An asparagine in a loop just past the end of a helix is the landmark of this site on an Rha family transcriptional regulator, and the starting antibody Fv hydrogen-bonds to it through the backbone of CDR-H3. Nothing here is measured in a lab: the structures are computed, and each effect is called from the predicted interface.

Target sequence: MKNPFEKLVEHFGSQNATAAALGVKQGTVSGWVRGVHGMAAEVAMRAEIVTNGEIKARDLRPSIPGHAA

Starting Fv: VH: QVQLQQSGAELVRPGASVTLSCKASGYNVNKLYYHWVKQTPVHGLEWIGTISPELGFIAYNQKFKGKAILTAGKSSSTAYMELRSLTSEDSAVYYCTGSYLYLNYWGQGTLVTVSA VL: DVVMTQTPLSLPVSLGDQASISCRSSQSDPDAKLWLGLHWYLQKPGQSPNLLIYKASNRASGVPDRFSGSGSGTDFTLKISRVEAEDLGVYFCSQQFTLPLTFGGGTKLEIK

This is the structural model for those sequences.
Amino acid sequence: MKNPFEKLVEHFGSQNATAAALGVKQGTVSGWVRGVHGMAAEVAMRAEIVTNGEIKARDLRPSIPGHAA
Amino acid sequence: QVQLQQSGAELVRPGASVTLSCKASGYNVNKLYYHWVKQTPVHGLEWIGTISPELGFIAYNQKFKGKAILTAGKSSSTAYMELRSLTSEDSAVYYCTGSYLYLNYWGQGTLVTVSA
Amino acid sequence: DVVMTQTPLSLPVSLGDQASISCRSSQSDPDAKLWLGLHWYLQKPGQSPNLLIYKASNRASGVPDRFSGSGSGTDFTLKISRVEAEDLGVYFCSQQFTLPLTFGGGTKLEIK
């Protein structure tokens, strides 16, 4: 099962491209993929906007209210 | 499909505020994202911000933060944008757009004219 | 902010001609899939923008196959293989791969 951060990186093409799209540093993206850090709720929601809903904010940060799981 | 109906043209004085509305109708509109876009001859199309009523999420273009305030009525399928402290630079056509996957539904636009 | 530069600003053509419109992104990450957020819109006189092409090359519903989009890296092109009178208006590219969302300055397609 591919974790949602790996899907996010695959969507944008690289960790550097993901960082640029979401306004964070590449090291932050690496930390998400490796499970060292969680994603901030605001960043998760930006990700949903710029992926046009293909990647859901709740999948990146499960504490976000909204769609039923 | 989805239709977006915007409120009518506004003629307002400098320093006032105005609230524009955008009512969605059609399939599955309760999950719609609403975006607001400003159009002027000088600056072209500028994204103002996005609101997701289902998620309770709002993102602003930093340029418009404090100028525009986005709200929405989830049960009424209506998005709102308040423009505060109006100046002549706020005179424009304002569009609401909606998306599930990409910006593909556009309202008809609302002309705002700010004159003394 | 990512700047989207369109050329030309005005494009006079005869009916039946091919038209080509360029859009370049100031975002230059060589690994980025910029095409995922690259979309084209047509605004006909007196109307709202309407989506023509999404994700660089996919035609929106109801868009004739004489419209095609292409591009890689930072350079994107919209082509109309045989211009018809209904194609008149202003064409915009947009980037929707990072916030703030931004639009190109527009290309006015007009018949000679």

Numbering runs sequentially along each chain, not by an antibody scheme. The landmark is target Asn52. Each step mutates the template, meaning the best design so far.

The first step is heavy-chain p.Leu55Tyr, and predicted affinity stands far below the template's. This CDR-H2 leucine only grazes target Met45, Glu48 and the Pro65 to His67 stretch. The variant has no reliable pose, so its contacts are unknown, but a bulky ring may not fit there.

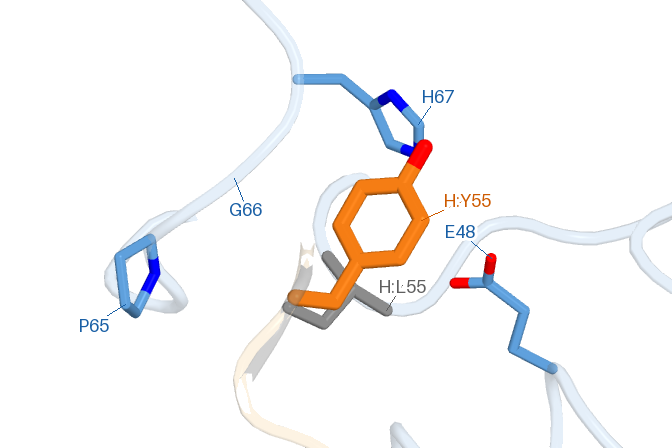
Heavy-chain p.Leu55Tyr laid onto the template's pose near target Glu48, Pro65, Gly66 and His67, with the old side chain gray, the new one orange and target residues blue. Dashes in these pictures mark polar contacts in a single prediction; the discussion ignores those that don't recur across predictions.

The light-chain p.Phe97Gly variant is predicted to bind much worse. The CDR-L3 phenylalanine brushes target Phe12, Ala21 and Val50, and without it the model finds no convincing complex. Glycine removes a hydrophobic ring and adds backbone freedom, and either could unsettle the loop.

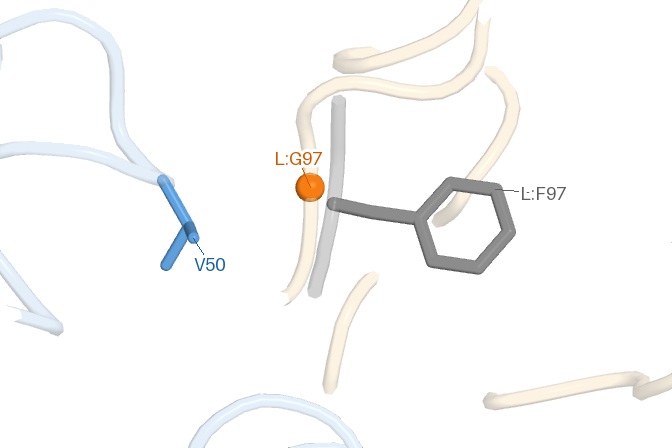
Light-chain p.Phe97Gly laid onto the template's pose, with target Val50.

Pairing heavy-chain p.Tyr100Phe with light-chain p.Asp31Pro weakens predicted binding. The CDR-H3 tyrosine lightly touches target Asn52 and Gly53, while the CDR-L1 aspartate rests on target Ser14. One mutation deletes a hydroxyl and the other swaps a charge for a rigid ring. The pose is uncertain, and the blame cannot be divided.

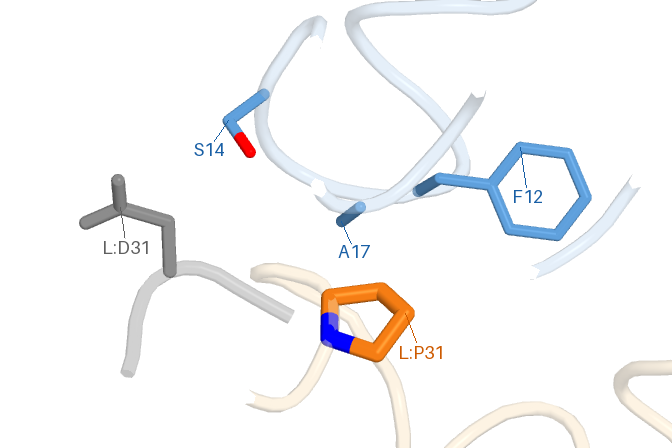
Light-chain p.Asp31Pro laid onto the template's pose, with target Phe12, Ser14 and Ala17.

Modeling suggests that with heavy-chain p.Leu55Val and p.Leu101Val, the binder loses affinity. Heavy-chain Leu101 bonds to target Asn52 through its backbone, which valine could in principle still do. Shorter, beta-branched side chains might lose reach or shift either loop, but no trustworthy pose shows which matters.

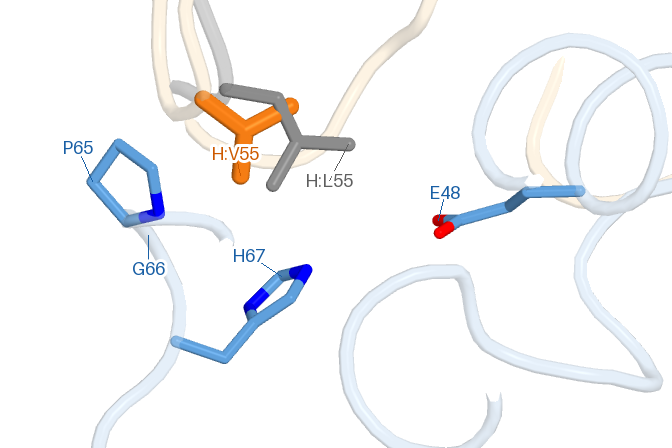
Heavy-chain p.Leu55Val laid onto the template's pose, with target Glu48, Pro65, Gly66 and His67.

After light-chain p.Leu34Pro, computed affinity sits far below the template's, and the docking is unresolved. The leucine has no stable target contact, so contacts do not explain this. Proline may distort CDR-L1, where nearby residues do engage the target.

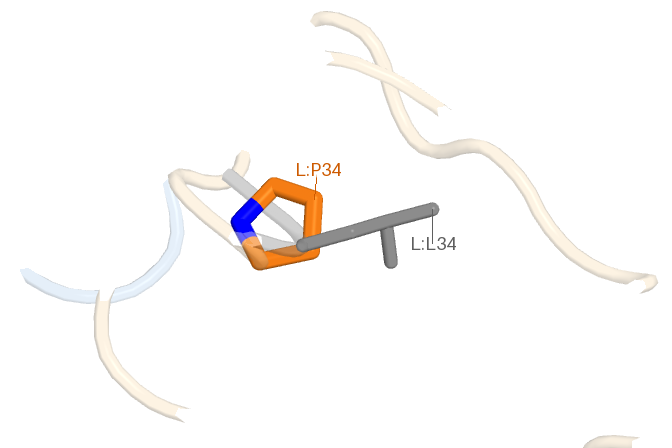
Light-chain p.Leu34Pro laid onto the template's pose, with no target residue close enough to draw.

The variant with light-chain p.Lys33Met and p.Leu99Tyr is expected to bind much worse. In the template, the lysine hydrogen-bonds to the backbone of target Glu10, pairs main chain to main chain with Phe12, and lies against Phe12 and Gly13. The CDR-L3 leucine sits on target Arg46 and Val50. Methionine lacks the donor amine and tyrosine needs more room, so either could be why no dependable pose emerges.

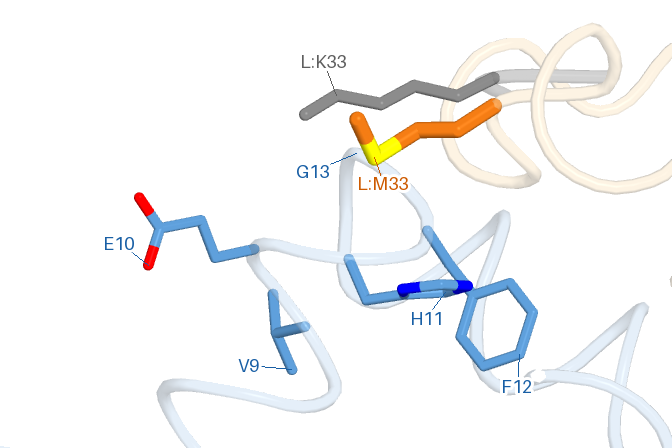
Light-chain p.Lys33Met laid onto the template's pose, with target Val9 through Gly13.

Heavy-chain p.Ser99Asn together with light-chain p.Leu36Pro sharply weakens modeled binding. The serine is at the edge of contact with target Asn52, and the leucine leans on target His11. The variant cannot be placed with confidence. Crowding in CDR-H3 and a kink in CDR-L1 are both plausible, and this step cannot separate them.

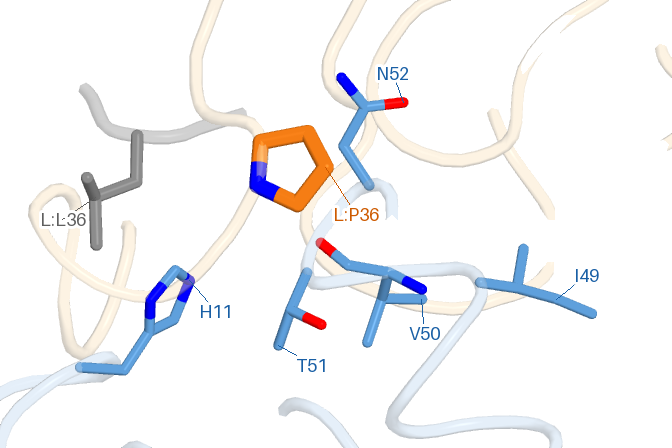
Light-chain p.Leu36Pro laid onto the template's pose, with target His11 and Ile49 through Asn52.

With heavy-chain p.Leu55Pro, the model suggests the binder loses a great deal of affinity. No clear pose replaces the leucine's light contacts around target Met45 and Glu48. Proline is shorter and restricts the backbone, which may reshape CDR-H2.

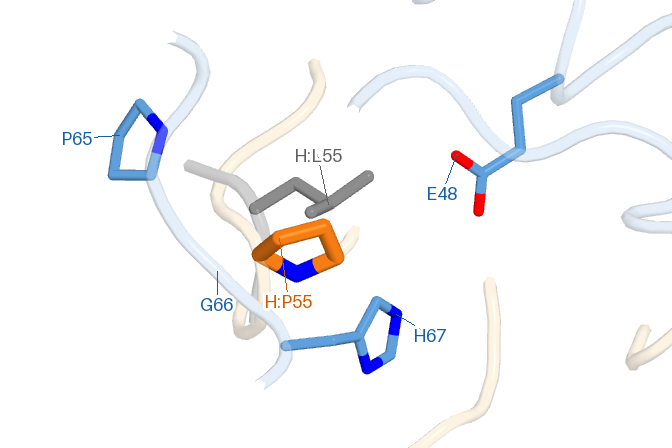
Heavy-chain p.Leu55Pro laid onto the template's pose, with target Glu48, Pro65, Gly66 and His67.

Predicted affinity after light-chain p.Phe97Leu stands below the template's. The pose is again unreliable, though the drop is smaller than with glycine. My reading is that hydrophobic bulk helps near target Phe12, Ala21 and Val50, and that the full aromatic ring helps most.

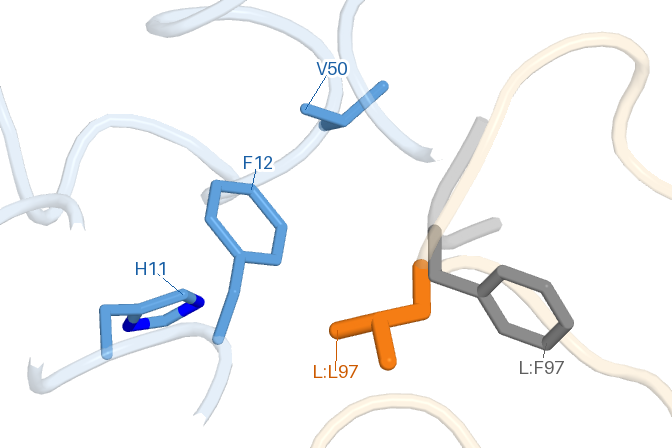
Light-chain p.Phe97Leu, with target His11, Phe12 and Val50.

The heavy-chain p.Leu55Glu variant probably binds worse, going by the model, which cannot settle on a pose. A carboxylate near target Glu48 could be repelled. Since tyrosine, proline and valine (the last in a pair) also lose, the position seems to want leucine's particular size and nonpolar shape.

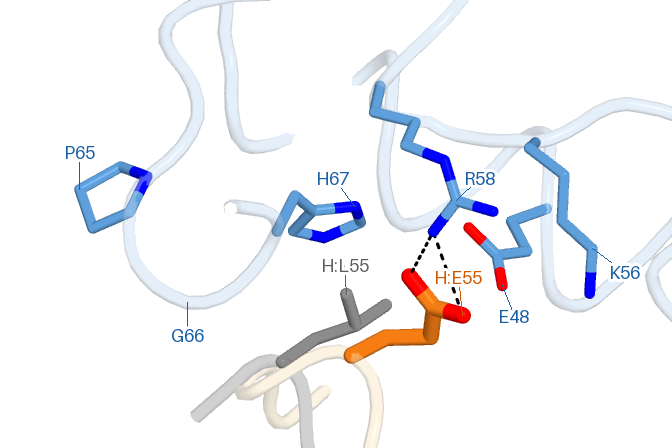
Heavy-chain p.Leu55Glu, with target Glu48, Lys56, Arg58 and Pro65 through His67.

Combining heavy-chain p.Lys31Glu with light-chain p.Gln96Arg greatly strengthens predicted binding. In CDR-H1, the lysine lies against target His67, whereas the glutamate makes no lasting contact. In CDR-L3, the glutamine only skims target Val50, whereas the arginine packs against Val50 and Asn52 and hydrogen-bonds to Asn52. Its long stem and polar tip plausibly suit a spot where a hydrophobic residue lies near an amide.

Elsewhere, heavy-chain Tyr33 gains packing on target Ile49 and Asn52, and heavy-chain Leu55 settles onto target Met45, while heavy-chain Tyr102 loses its packing on Asn52. The arginine is the more visible contributor, but neither mutation is tested alone. Both carry forward into the new template.

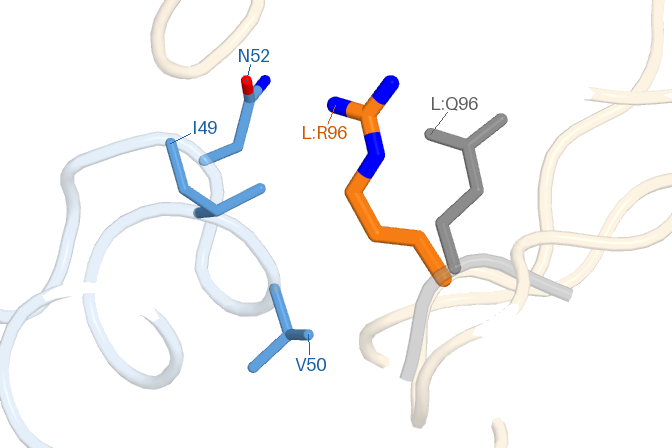
Light-chain p.Gln96Arg, with target Ile49, Val50 and Asn52.

Modeling suggests that with light-chain p.Leu36Tyr and p.Thr98Leu, the binder loses much of its affinity. The tyrosine still contacts target His11 and the leucine still contacts target Ala21, but the threonine's hydrogen bonds to the backbone of target Ala20 and Ala21 disappear. Heavy-chain Tyr100 also comes off target Gly53, while heavy-chain Glu54 gains contact with target His67. The missing hydroxyl is a likely cost, although the larger residue at light-chain position 36 may contribute.

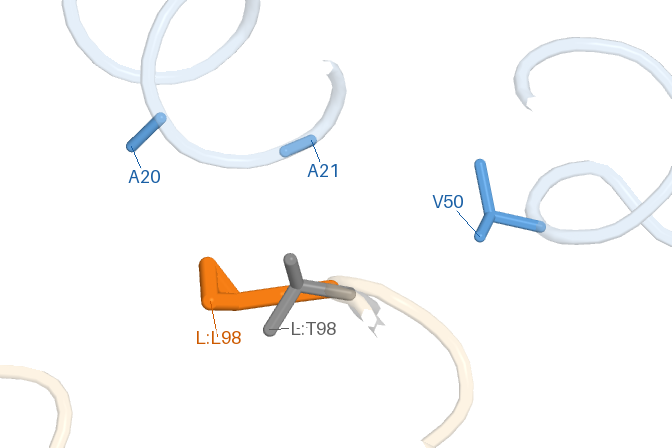
Light-chain p.Thr98Leu, with target Ala20, Ala21 and Val50.

After heavy-chain p.Tyr100Gln, computed affinity stands below the template's. In this template the tyrosine covers target Gly53 and Lys56 and hydrogen-bonds to Lys56, while glutamine holds no steady contact. Heavy-chain Tyr102 picks up target Asn52 and Glu54, but heavy-chain Tyr33 slips off target Asn52 and Gly53, and heavy-chain Leu55 off target Glu48. A flat ring with a hydroxyl seems to suit this loop better than a flexible amide.

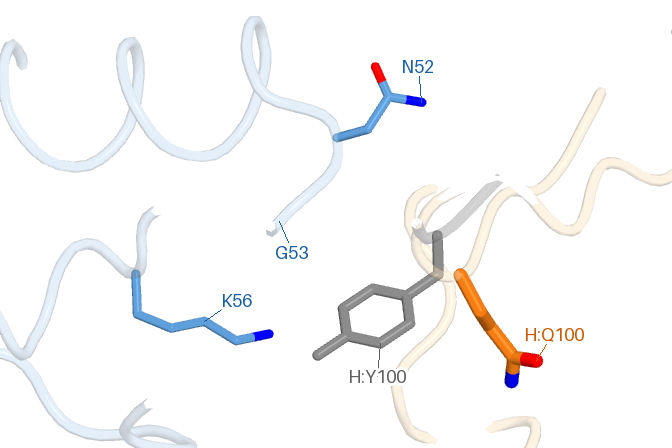
Heavy-chain p.Tyr100Gln, with target Asn52, Gly53 and Lys56.

The light-chain p.Arg96Ile variant is predicted to bind much worse. Isoleucine still touches target Asn52 but gives up the hydrogen bond and the packing on target Val50. Heavy-chain Tyr33 loses target Asn52 and Gly53, and heavy-chain Leu55 loses target Met45, though heavy-chain Glu54 gains target His67. This single mutation shows that the position matters in the model, probably through arginine's reach and polar tip.

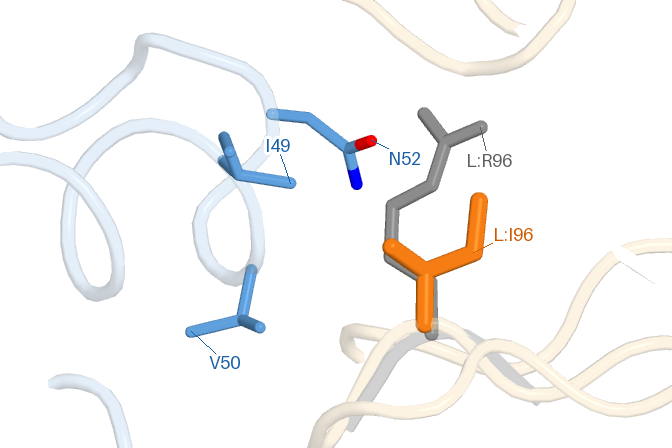
Light-chain p.Arg96Ile, with target Ile49, Val50 and Asn52.

The small CDR-L1 substitution light-chain p.Gly37Ser strengthens predicted binding. Neither residue keeps a contact with the target, so the effect looks indirect. Light-chain Phe97 gains packing on target Ala20, perhaps because serine steadies the neighboring loops. The mutation is kept.

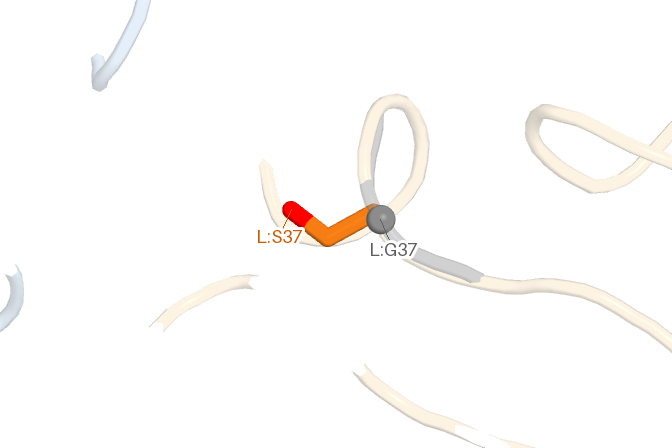
Light-chain p.Gly37Ser, with no target residue close enough to draw.

The best design overall therefore carries heavy-chain p.Lys31Glu with light-chain p.Gln96Arg and p.Gly37Ser. It has a confidently modeled interface and is predicted to bind far better than the starting Fv.

Final Fv: VH: QVQLQQSGAELVRPGASVTLSCKASGYNVNELYYHWVKQTPVHGLEWIGTISPELGFIAYNQKFKGKAILTAGKSSSTAYMELRSLTSEDSAVYYCTGSYLYLNYWGQGTLVTVSA VL: DVVMTQTPLSLPVSLGDQASISCRSSQSDPDAKLWLSLHWYLQKPGQSPNLLIYKASNRASGVPDRFSGSGSGTDFTLKISRVEAEDLGVYFCSQRFTLPLTFGGGTKLEIK

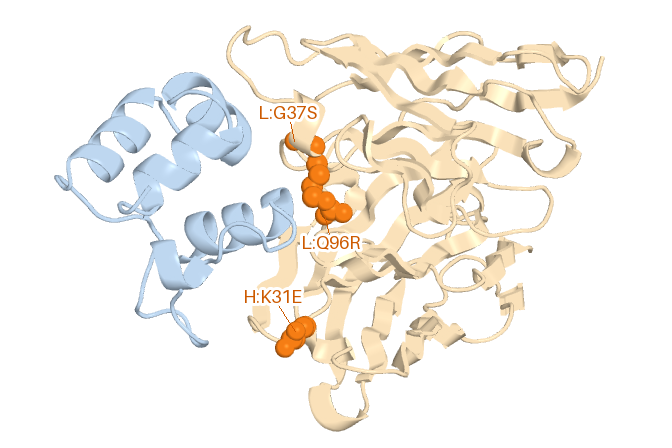
The final complex, with the target pale blue, the binder pale orange and side chains that differ from the start as orange spheres.

So what does this target want? The predictions favor surrounding its Asn52 loop. Heavy-chain Ser99 and the backbone of heavy-chain Leu101 supply hydrogen bonds to Asn52, and heavy-chain Tyr100 lays a hydroxyl-bearing ring on target Gly53 and Lys56. Light-chain Arg96 reaches across target Val50 and Asn52, although its hydrogen bond is not seen in the final model. Light-chain Lys55 forms a salt bridge with target Glu54.

Along the target helix spanning Glu42 to Val50, the models favor aromatic and aliphatic packing from heavy-chain Tyr33, Leu55 and Phe57 and light-chain Leu99, with that tyrosine also bonding to target Glu48. From target Glu10 to Ala21, they favor polar side chains that find the backbone (light-chain Asp29, Lys33 and Thr98) beside the ring of light-chain Phe97. Several of these are supported only by contacts or paired mutations. Away from the contacts, serine is preferred to glycine at light-chain position 37.

The predictions argue against prolines at the CDR positions tried, shrinking light-chain Phe97, and trading hydrogen-bonding side chains for purely hydrophobic ones. They also warn against treating a lightly touching residue such as heavy-chain Leu55 as free to change.